Mutational analysis of a minibinder against an Amycolatopsis CdiI protein

The target is a CdiI immunity protein domain-containing protein from Amycolatopsis, or possibly one domain of it: MNEQLERWKLLRRLAADYLWRWDIYGVGEDRQFAPTEYDDWAEDLTKVLMREPTRETVRAVLARRIAEDGISGESLGSFDIDGLLAEIGSSKER

The starting design is an 84-residue minibinder: SKEEKNDEYVEKLPARQKTQVEVARRRLEKYKSDPELKEEIRKLLDEFLDIAGNNDLDDPEVQERLKPIMHQILQLEGELRARQ

Modelled complex:
């Protein structure tokens, strides 16, 4: 029925997966006690992913969330932006 | 001061625990609603830092004491976030 809703769901799942792999808050094995920890991040990131994302737009939304929490910007370097963008590009071509 | 001691204790924490504590402290400053829940989280953070600062962090029994406190903090943060 709604291609855009299905695209949103796909990108939301990918965003959450990459955010949990990165795990900037260090939740790790305690995820069961904080299953919604990255939900706000995933919403913000998915909005970017829906609109022709670039390395710079993904970097910018993550940097904004990092700055809001007062976390060191060094952590941004370990997020796999290129992997995420490649996966999104592949899904579009299919 | 107590605040100065707590800041010192935060700096001693392993990187993962330090990040969790620093994020929790900043969230208490940002979130506007539910002062009772915020106070509960603050008390748990104080307890966590008191244990961490006054014990050997390499001692696995100390880490077992700290674990449930962080679990409670994480759960209450989820509740606080949902109420924003």
């Amino acid at each position: 029925m709604n291609e855009q809703l299905e695209r949103w769901k796909l990108l939301r799942r990918l965003a959450a997966d990459y955010l949990w792999r990165w795990d900037i808050y260090g939740v790790g094995e305690d995820r069961q006690f904080a299953p919604t920890e990255y939900d706000d991040w995933a919403e913000d990131l998915t909005k970017v992913l829906m609109r022709e994302p670039t390395r710079e737009t993904v970097r910018a939304v993550l940097a904004r969330r990092i700055a809001e929490d007062g976390i060191s910007g060094e952590s941004l370097g370990s997020f796999d932006i290129d992997g995420l963008l490649a996966e999104i590009g592949s899904s579009k071509e299919r | 001061s107590k605040e100065e001691k707590n800041d010192e204790y935060v700096e001693k924490l392993p990187a993962r625990q330090k990040t969790q504590v620093e994020v929790a402290r900043r969230r208490l400053e940002k979130y506007k609603s539910d002062p009772e829940l915020k106070e509960e989280i603050r008390k748990l953070l104080d307890e966590f830092l008191d244990i961490a600062g006054n014990n050997d962090l390499d001692d696995p029994e100390v880490q077992e004491r700290l674990k449930p406190i962080m679990h409670q903090i994480l759960q209450l943060e989820g509740e606080l976030r949902a109420r924003q």

The target site combines loop residues, including Tyr25, Gly26 and Asp30, with helical ones, including Phe33, Glu37 and Asp69. The binder presents its second helix (Arg16, Thr19, Val23, Arg26, Arg27) and its fourth (His71, Leu74, Gln75, Glu77, Arg81) to this acidic, partly aromatic surface.

All structures and binding effects described here are predicted by computation rather than measured. Each round mutates the best design so far, called the reference, and is compared with it. Mutations always refer to the binder.

Round 1. Val23Ile is predicted to be tolerated, with no clear gain. Both side chains rest against target Tyr25 from the second helix, and the extra carbon of isoleucine finds no new partner. The starting design remains the reference.

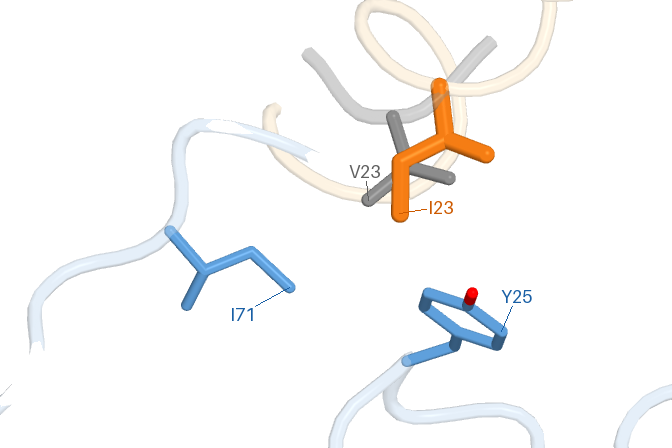
Val23Ile beside target Tyr25 and Ile71, with the old side chain in gray, the new one in orange and target residues in blue. Throughout, dashed lines are the polar contacts of just the one model drawn; a bond that most other predictions lack is treated as absent in the text.

Round 2. With Gln20Tyr + Val23Met + His71Leu, the modelled interface deteriorates. In the reference, Gln20 only grazes the target loop, Val23 meets target Tyr25, and His71 hydrogen-bonds to target Asp30 while lying against Phe33. Leucine cannot make that bond, but the variant has no dependable placement and no single mutation can be blamed. None is kept.

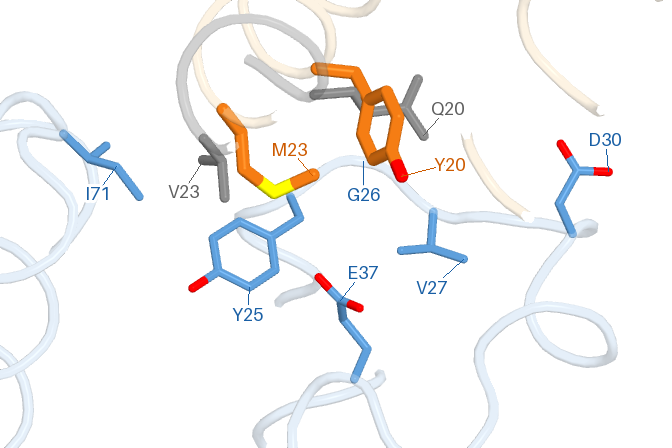
Gln20Tyr and Val23Met near target Tyr25, Gly26, Val27 and Asp30.

Round 3. His71Lys comes out behind in the prediction and is dropped. Lysine could in principle pair with target Asp30, but it lacks the flat face that histidine offers target Phe33. This may explain the loss, although the variant's own contacts are uncertain.

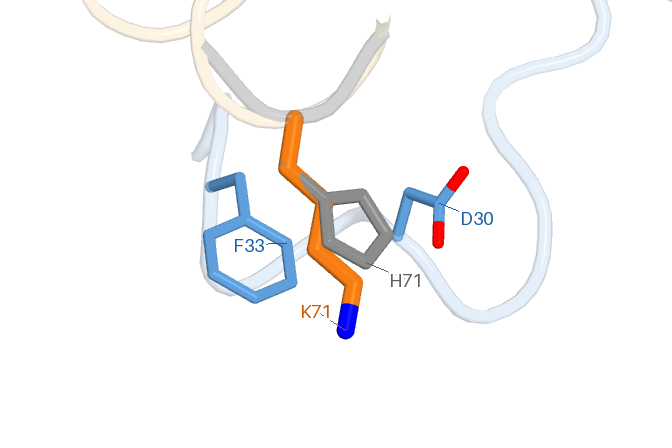
His71Lys laid onto the reference pose, with target Asp30 and Phe33.

Round 4. Arg81Phe is predicted to diminish binding, so arginine stays. From the fourth helix, Arg81 hydrogen-bonds to target Thr36 and forms a salt bridge with target Glu37. The variant cannot be positioned reliably, but a phenyl ring can supply neither interaction.

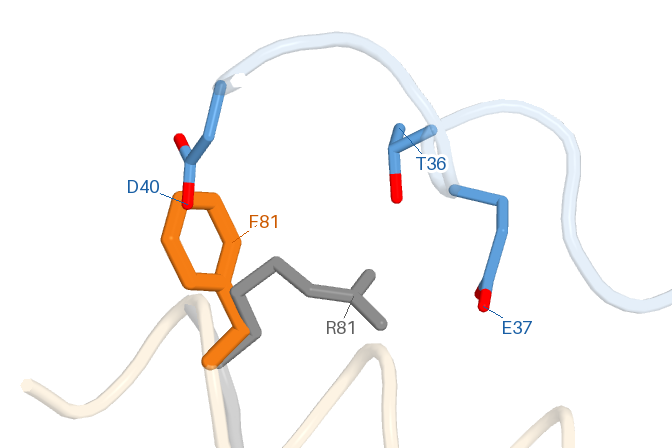
Arg81Phe laid onto the reference pose, with target Thr36, Glu37 and Asp40.

Round 5. Arg16Ser leaves the predicted outcome essentially unchanged and is not adopted. Arg16, in the second helix, hydrogen-bonds to the backbone of target Gly26 and pairs with target Asp30. Serine is short and uncharged, so these contacts do not explain the tie, and the variant's uncertain placement calls for caution.

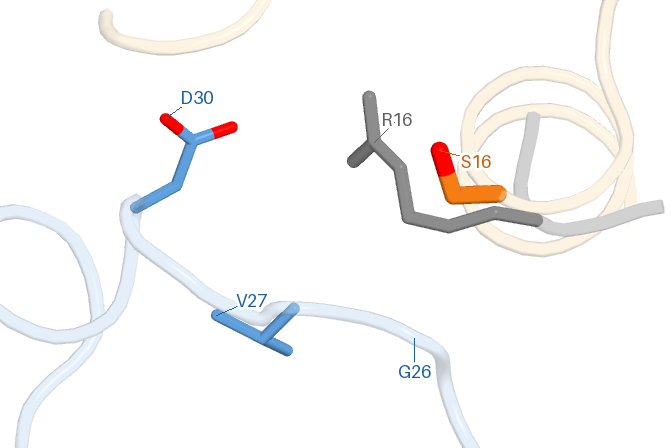
Arg16Ser near target Gly26, Val27 and Asp30.

Round 6. Thr19Ala is predicted to be damaging and is discarded. Thr19 lies against target Tyr25, and alanine offers the ring less surface. Lost packing is a plausible cause, though the variant does not settle into a trustworthy pose.

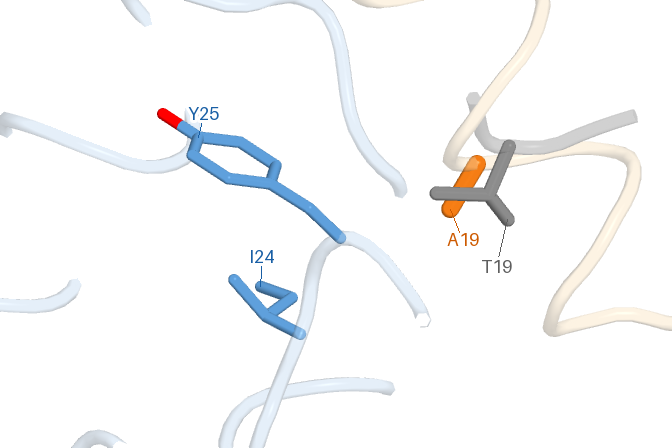
Thr19Ala beside target Ile24 and Tyr25.

Round 7. Arg16Ser + Lys30Arg + Leu74Glu falls behind the reference in the prediction and is rejected. Binder Lys30 only brushes target Glu68 and Asp69, whereas Leu74 sits against target Phe33 and Ala34. Since Arg16Ser alone is about neutral, suspicion falls on the other two mutations, particularly the acid introduced at a nonpolar contact. Neither is isolated, and the new contacts are unresolved.

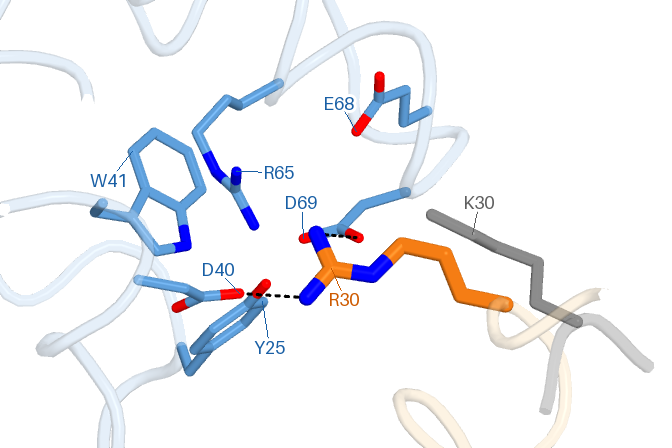
Lys30Arg with nearby target residues, including Tyr25, Glu68 and Asp69.

Round 8. For Arg81Met the modelled interface deteriorates, and the reference stands. Methionine is long and flexible like arginine but has no charge for target Glu37 and no donor for target Thr36. Although its placement is doubtful, the result suggests that reach alone is insufficient here.

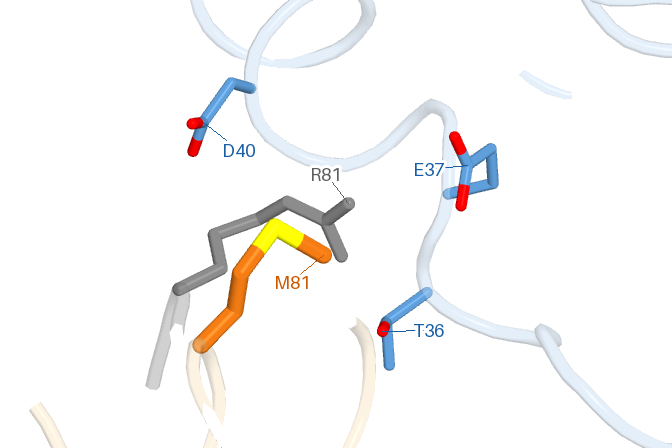
Arg81Met near target Thr36, Glu37 and Asp40.

Round 9. His71Arg is predicted to boost binding. Arginine keeps the packing against target Asp30 and Phe33 and replaces the hydrogen bond to Asp30 with a salt bridge, while binder Arg16 loses its own bridge to that residue. The guanidinium group is both charged and planar, which may be why it succeeds where lysine does not. This variant becomes the reference.

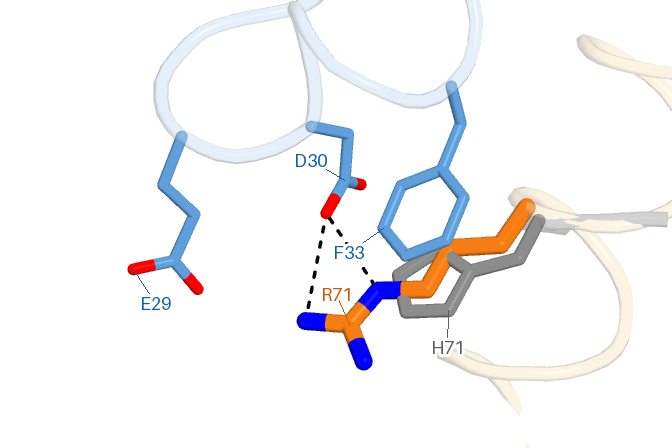
His71Arg with target Glu29, Asp30 and Phe33.

Round 10. Arg16Leu + Arg27Met + Lys30Glu is predicted to be severely damaging and is not retained. In the current reference, Arg16 bonds to the target Gly26 backbone, Arg27 engages target Tyr25 and Glu37, and Lys30 bonds to the target Glu68 backbone and pairs with Asp69. The mutations remove three positive charges and add a negative one opposite an acidic surface. That probably accounts for the loss, but no credible pose emerges and the individual effects are inseparable.

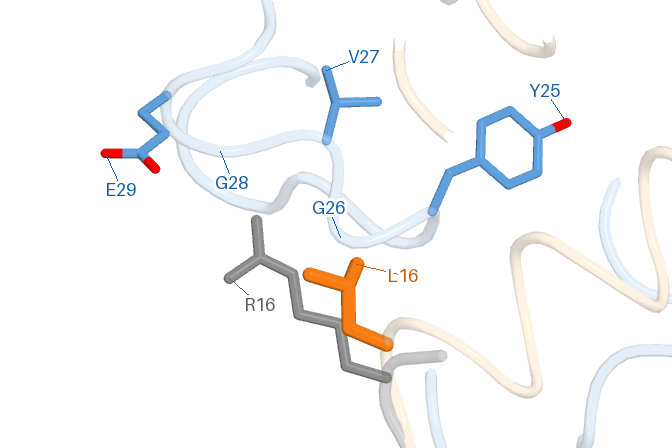
Arg16Leu laid onto the reference pose, with the target loop from Tyr25 to Glu29.

Round 11. With Arg16Asn + Thr19Met + Gln20Leu, the modelled interface improves. Asn16 gives up arginine's hydrogen bond to target Gly26 and makes only glancing contact. Met19, like the threonine it replaces, touches target Tyr25 and Ile71, and Leu20 exchanges a bond to the Gly26 backbone for packing against Tyr25. Fuller nonpolar coverage of the tyrosine may outweigh the lost bonds, though the gain belongs to the set as a whole. All three mutations enter the reference.

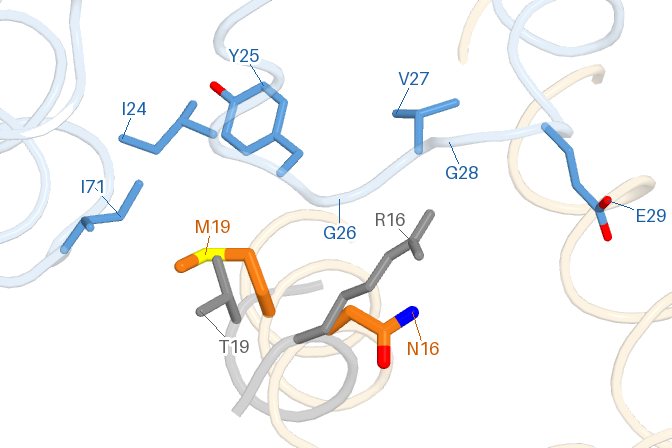
Arg16Asn and Thr19Met beside target Ile24, Tyr25, Gly26 and Ile71.

Round 12. Arg71Tyr comes out far behind in the prediction, and arginine is retained. Tyrosine has a flat face for target Phe33 but cannot form the salt bridge with target Asp30, and its ring is bulkier than histidine's. Charge and fit may both matter, although the variant's position is too uncertain to tell.

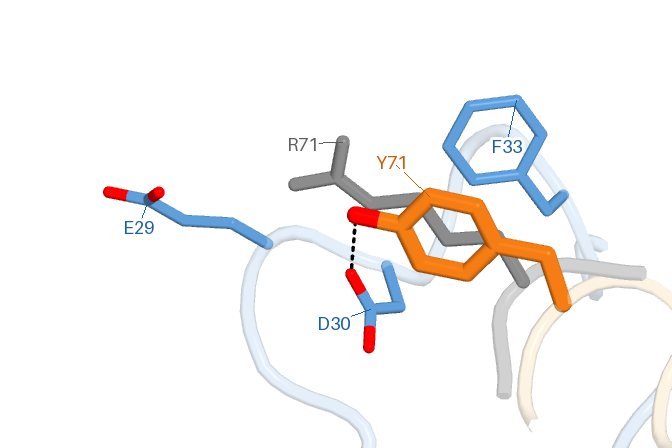
Arg71Tyr near target Glu29, Asp30 and Phe33.

Round 13. Val23Leu is predicted to be advantageous and gives a new reference. Leucine keeps the contact with target Tyr25 and extends to target Asp69, while binder Arg26 loses its packing against Asp69 and binder Arg27 its hydrogen bond to Tyr25. Leucine branches farther from the backbone than valine or isoleucine and favors helices more. Either property could explain a gain not seen with isoleucine, which was tested in an earlier background.

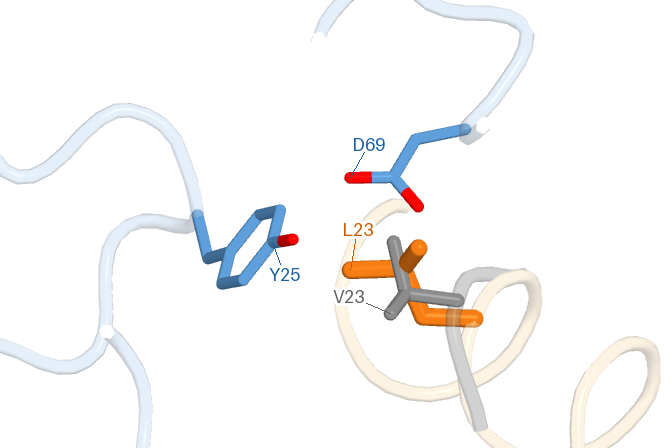
Val23Leu with target Tyr25 and Asp69.

Round 14. The reversion Asn16Arg comes out ahead in the prediction and is carried forward. Where asparagine scarcely reaches the target, arginine hydrogen-bonds to the backbone of target Gly26 and Val27 and forms a salt bridge with target Asp30. Binder Arg26 also regains its packing against target Asp69. The gain in round 11 therefore probably comes despite Asn16, while the tie with serine in round 5 suggests that arginine's value depends on its surroundings.

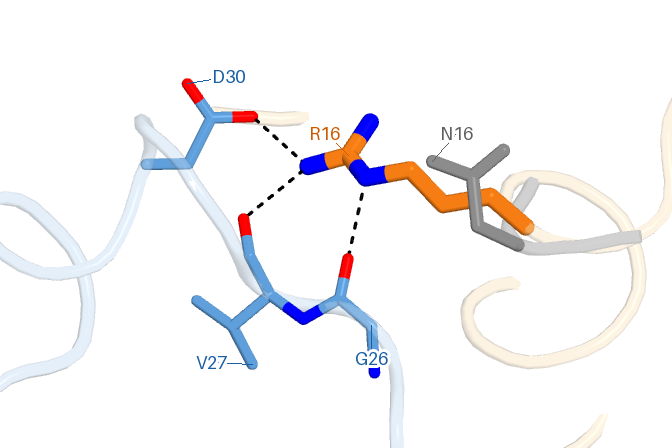
Asn16Arg with target Gly26, Val27 and Asp30.

Round 15. Val62Thr makes no appreciable difference to predicted binding, and the reference is unchanged. The position lies in the fourth helix, and neither of these similarly sized side chains makes lasting contact with the target.

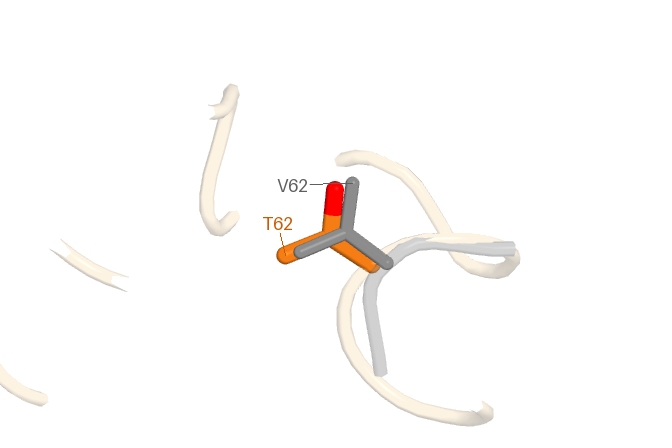
Val62Thr, with no target residue close enough to be drawn.

Round 16. With Leu23Arg + Lys30Leu + Gln75Ile, the modelled interface deteriorates sharply, and the set is rejected. Arg23 still touches target Tyr25 and gains a salt bridge with target Glu37, but loses leucine's contact with Asp69. Binder position 30 has no persistent partner before or after. Ile75 stays against target Phe33 but lacks the backbone-to-backbone hydrogen bond of Gln75. Elsewhere, binder Arg26 gains a bond to the target Glu68 backbone and binder Leu74 meets Phe33. These mixed changes do not explain so large a loss, but they show that an added salt bridge guarantees no predicted gain.

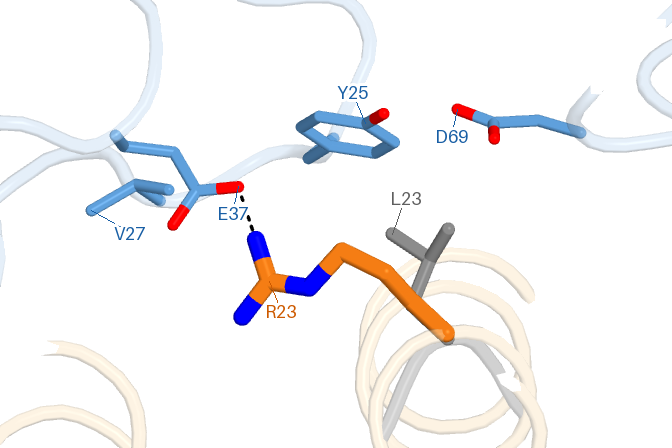
Leu23Arg among target Tyr25, Val27, Glu37 and Asp69.

Round 17. Arg81Gln is predicted to diminish binding and is set aside. Glutamine loses the salt bridge with target Glu37 and finds no stable replacement, and binder Leu23 loses contact with target Asp69. Aromatic, aliphatic and neutral polar substitutes all fall behind at position 81, which points to a need for positive charge.

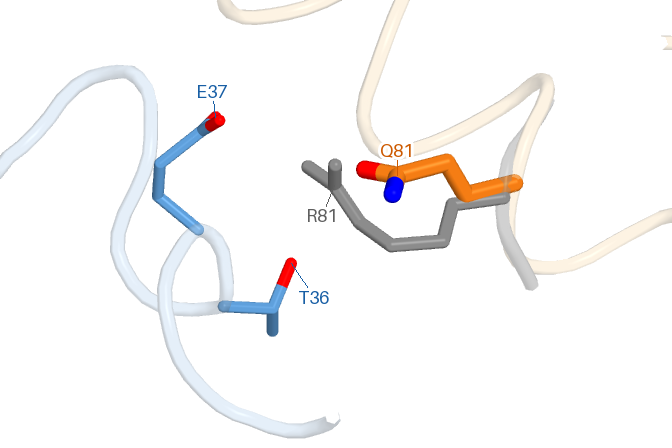
Arg81Gln near target Thr36 and Glu37.

The best design overall is that of round 14, which carries Thr19Met + Gln20Leu + Val23Leu + His71Arg. It comes out far ahead of the start in the prediction, with a confidently modelled interface. Its sequence is: SKEEKNDEYVEKLPARQKMLVELARRRLEKYKSDPELKEEIRKLLDEFLDIAGNNDLDDPEVQERLKPIMRQILQLEGELRARQ

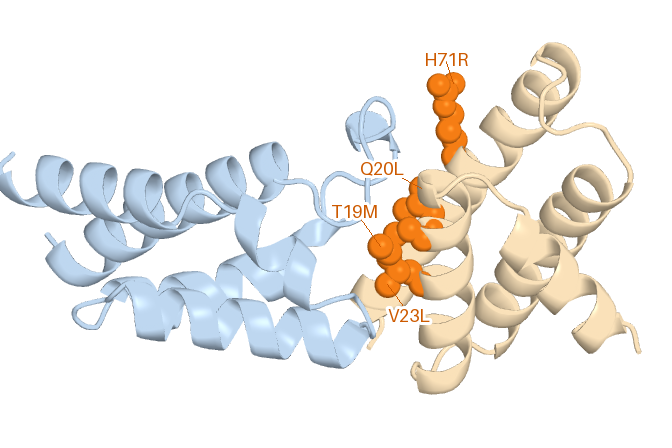
The final complex, with the target in pale blue, the binder in pale orange and side chains that differ from the start as orange spheres.

For this target, the predictions favor a nonpolar patch around Tyr25, flanked by arginines that meet the acidic residues. Binder Met19, Leu20 and Leu23 form the patch, although only Leu23 shows a gain in isolation. Arginine is preferred at binder position 71, against target Asp30 and Phe33, at position 81, opposite target Glu37, and, in the final background, at position 16, beside the target Gly26 loop. Binder Arg26 and Arg27 engage target Asp69 and Glu37, while binder Leu74 and Gln75 contact target Ala34 and Phe33, respectively, but none of these four is tested singly. Neither is binder Glu77, which remains close to the like charge of target Glu37.

The predictions disfavor alanine at binder position 19, lysine or tyrosine at 71, and uncharged residues at 81. They also argue against removing several positive charges at once from the face that meets this acidic site.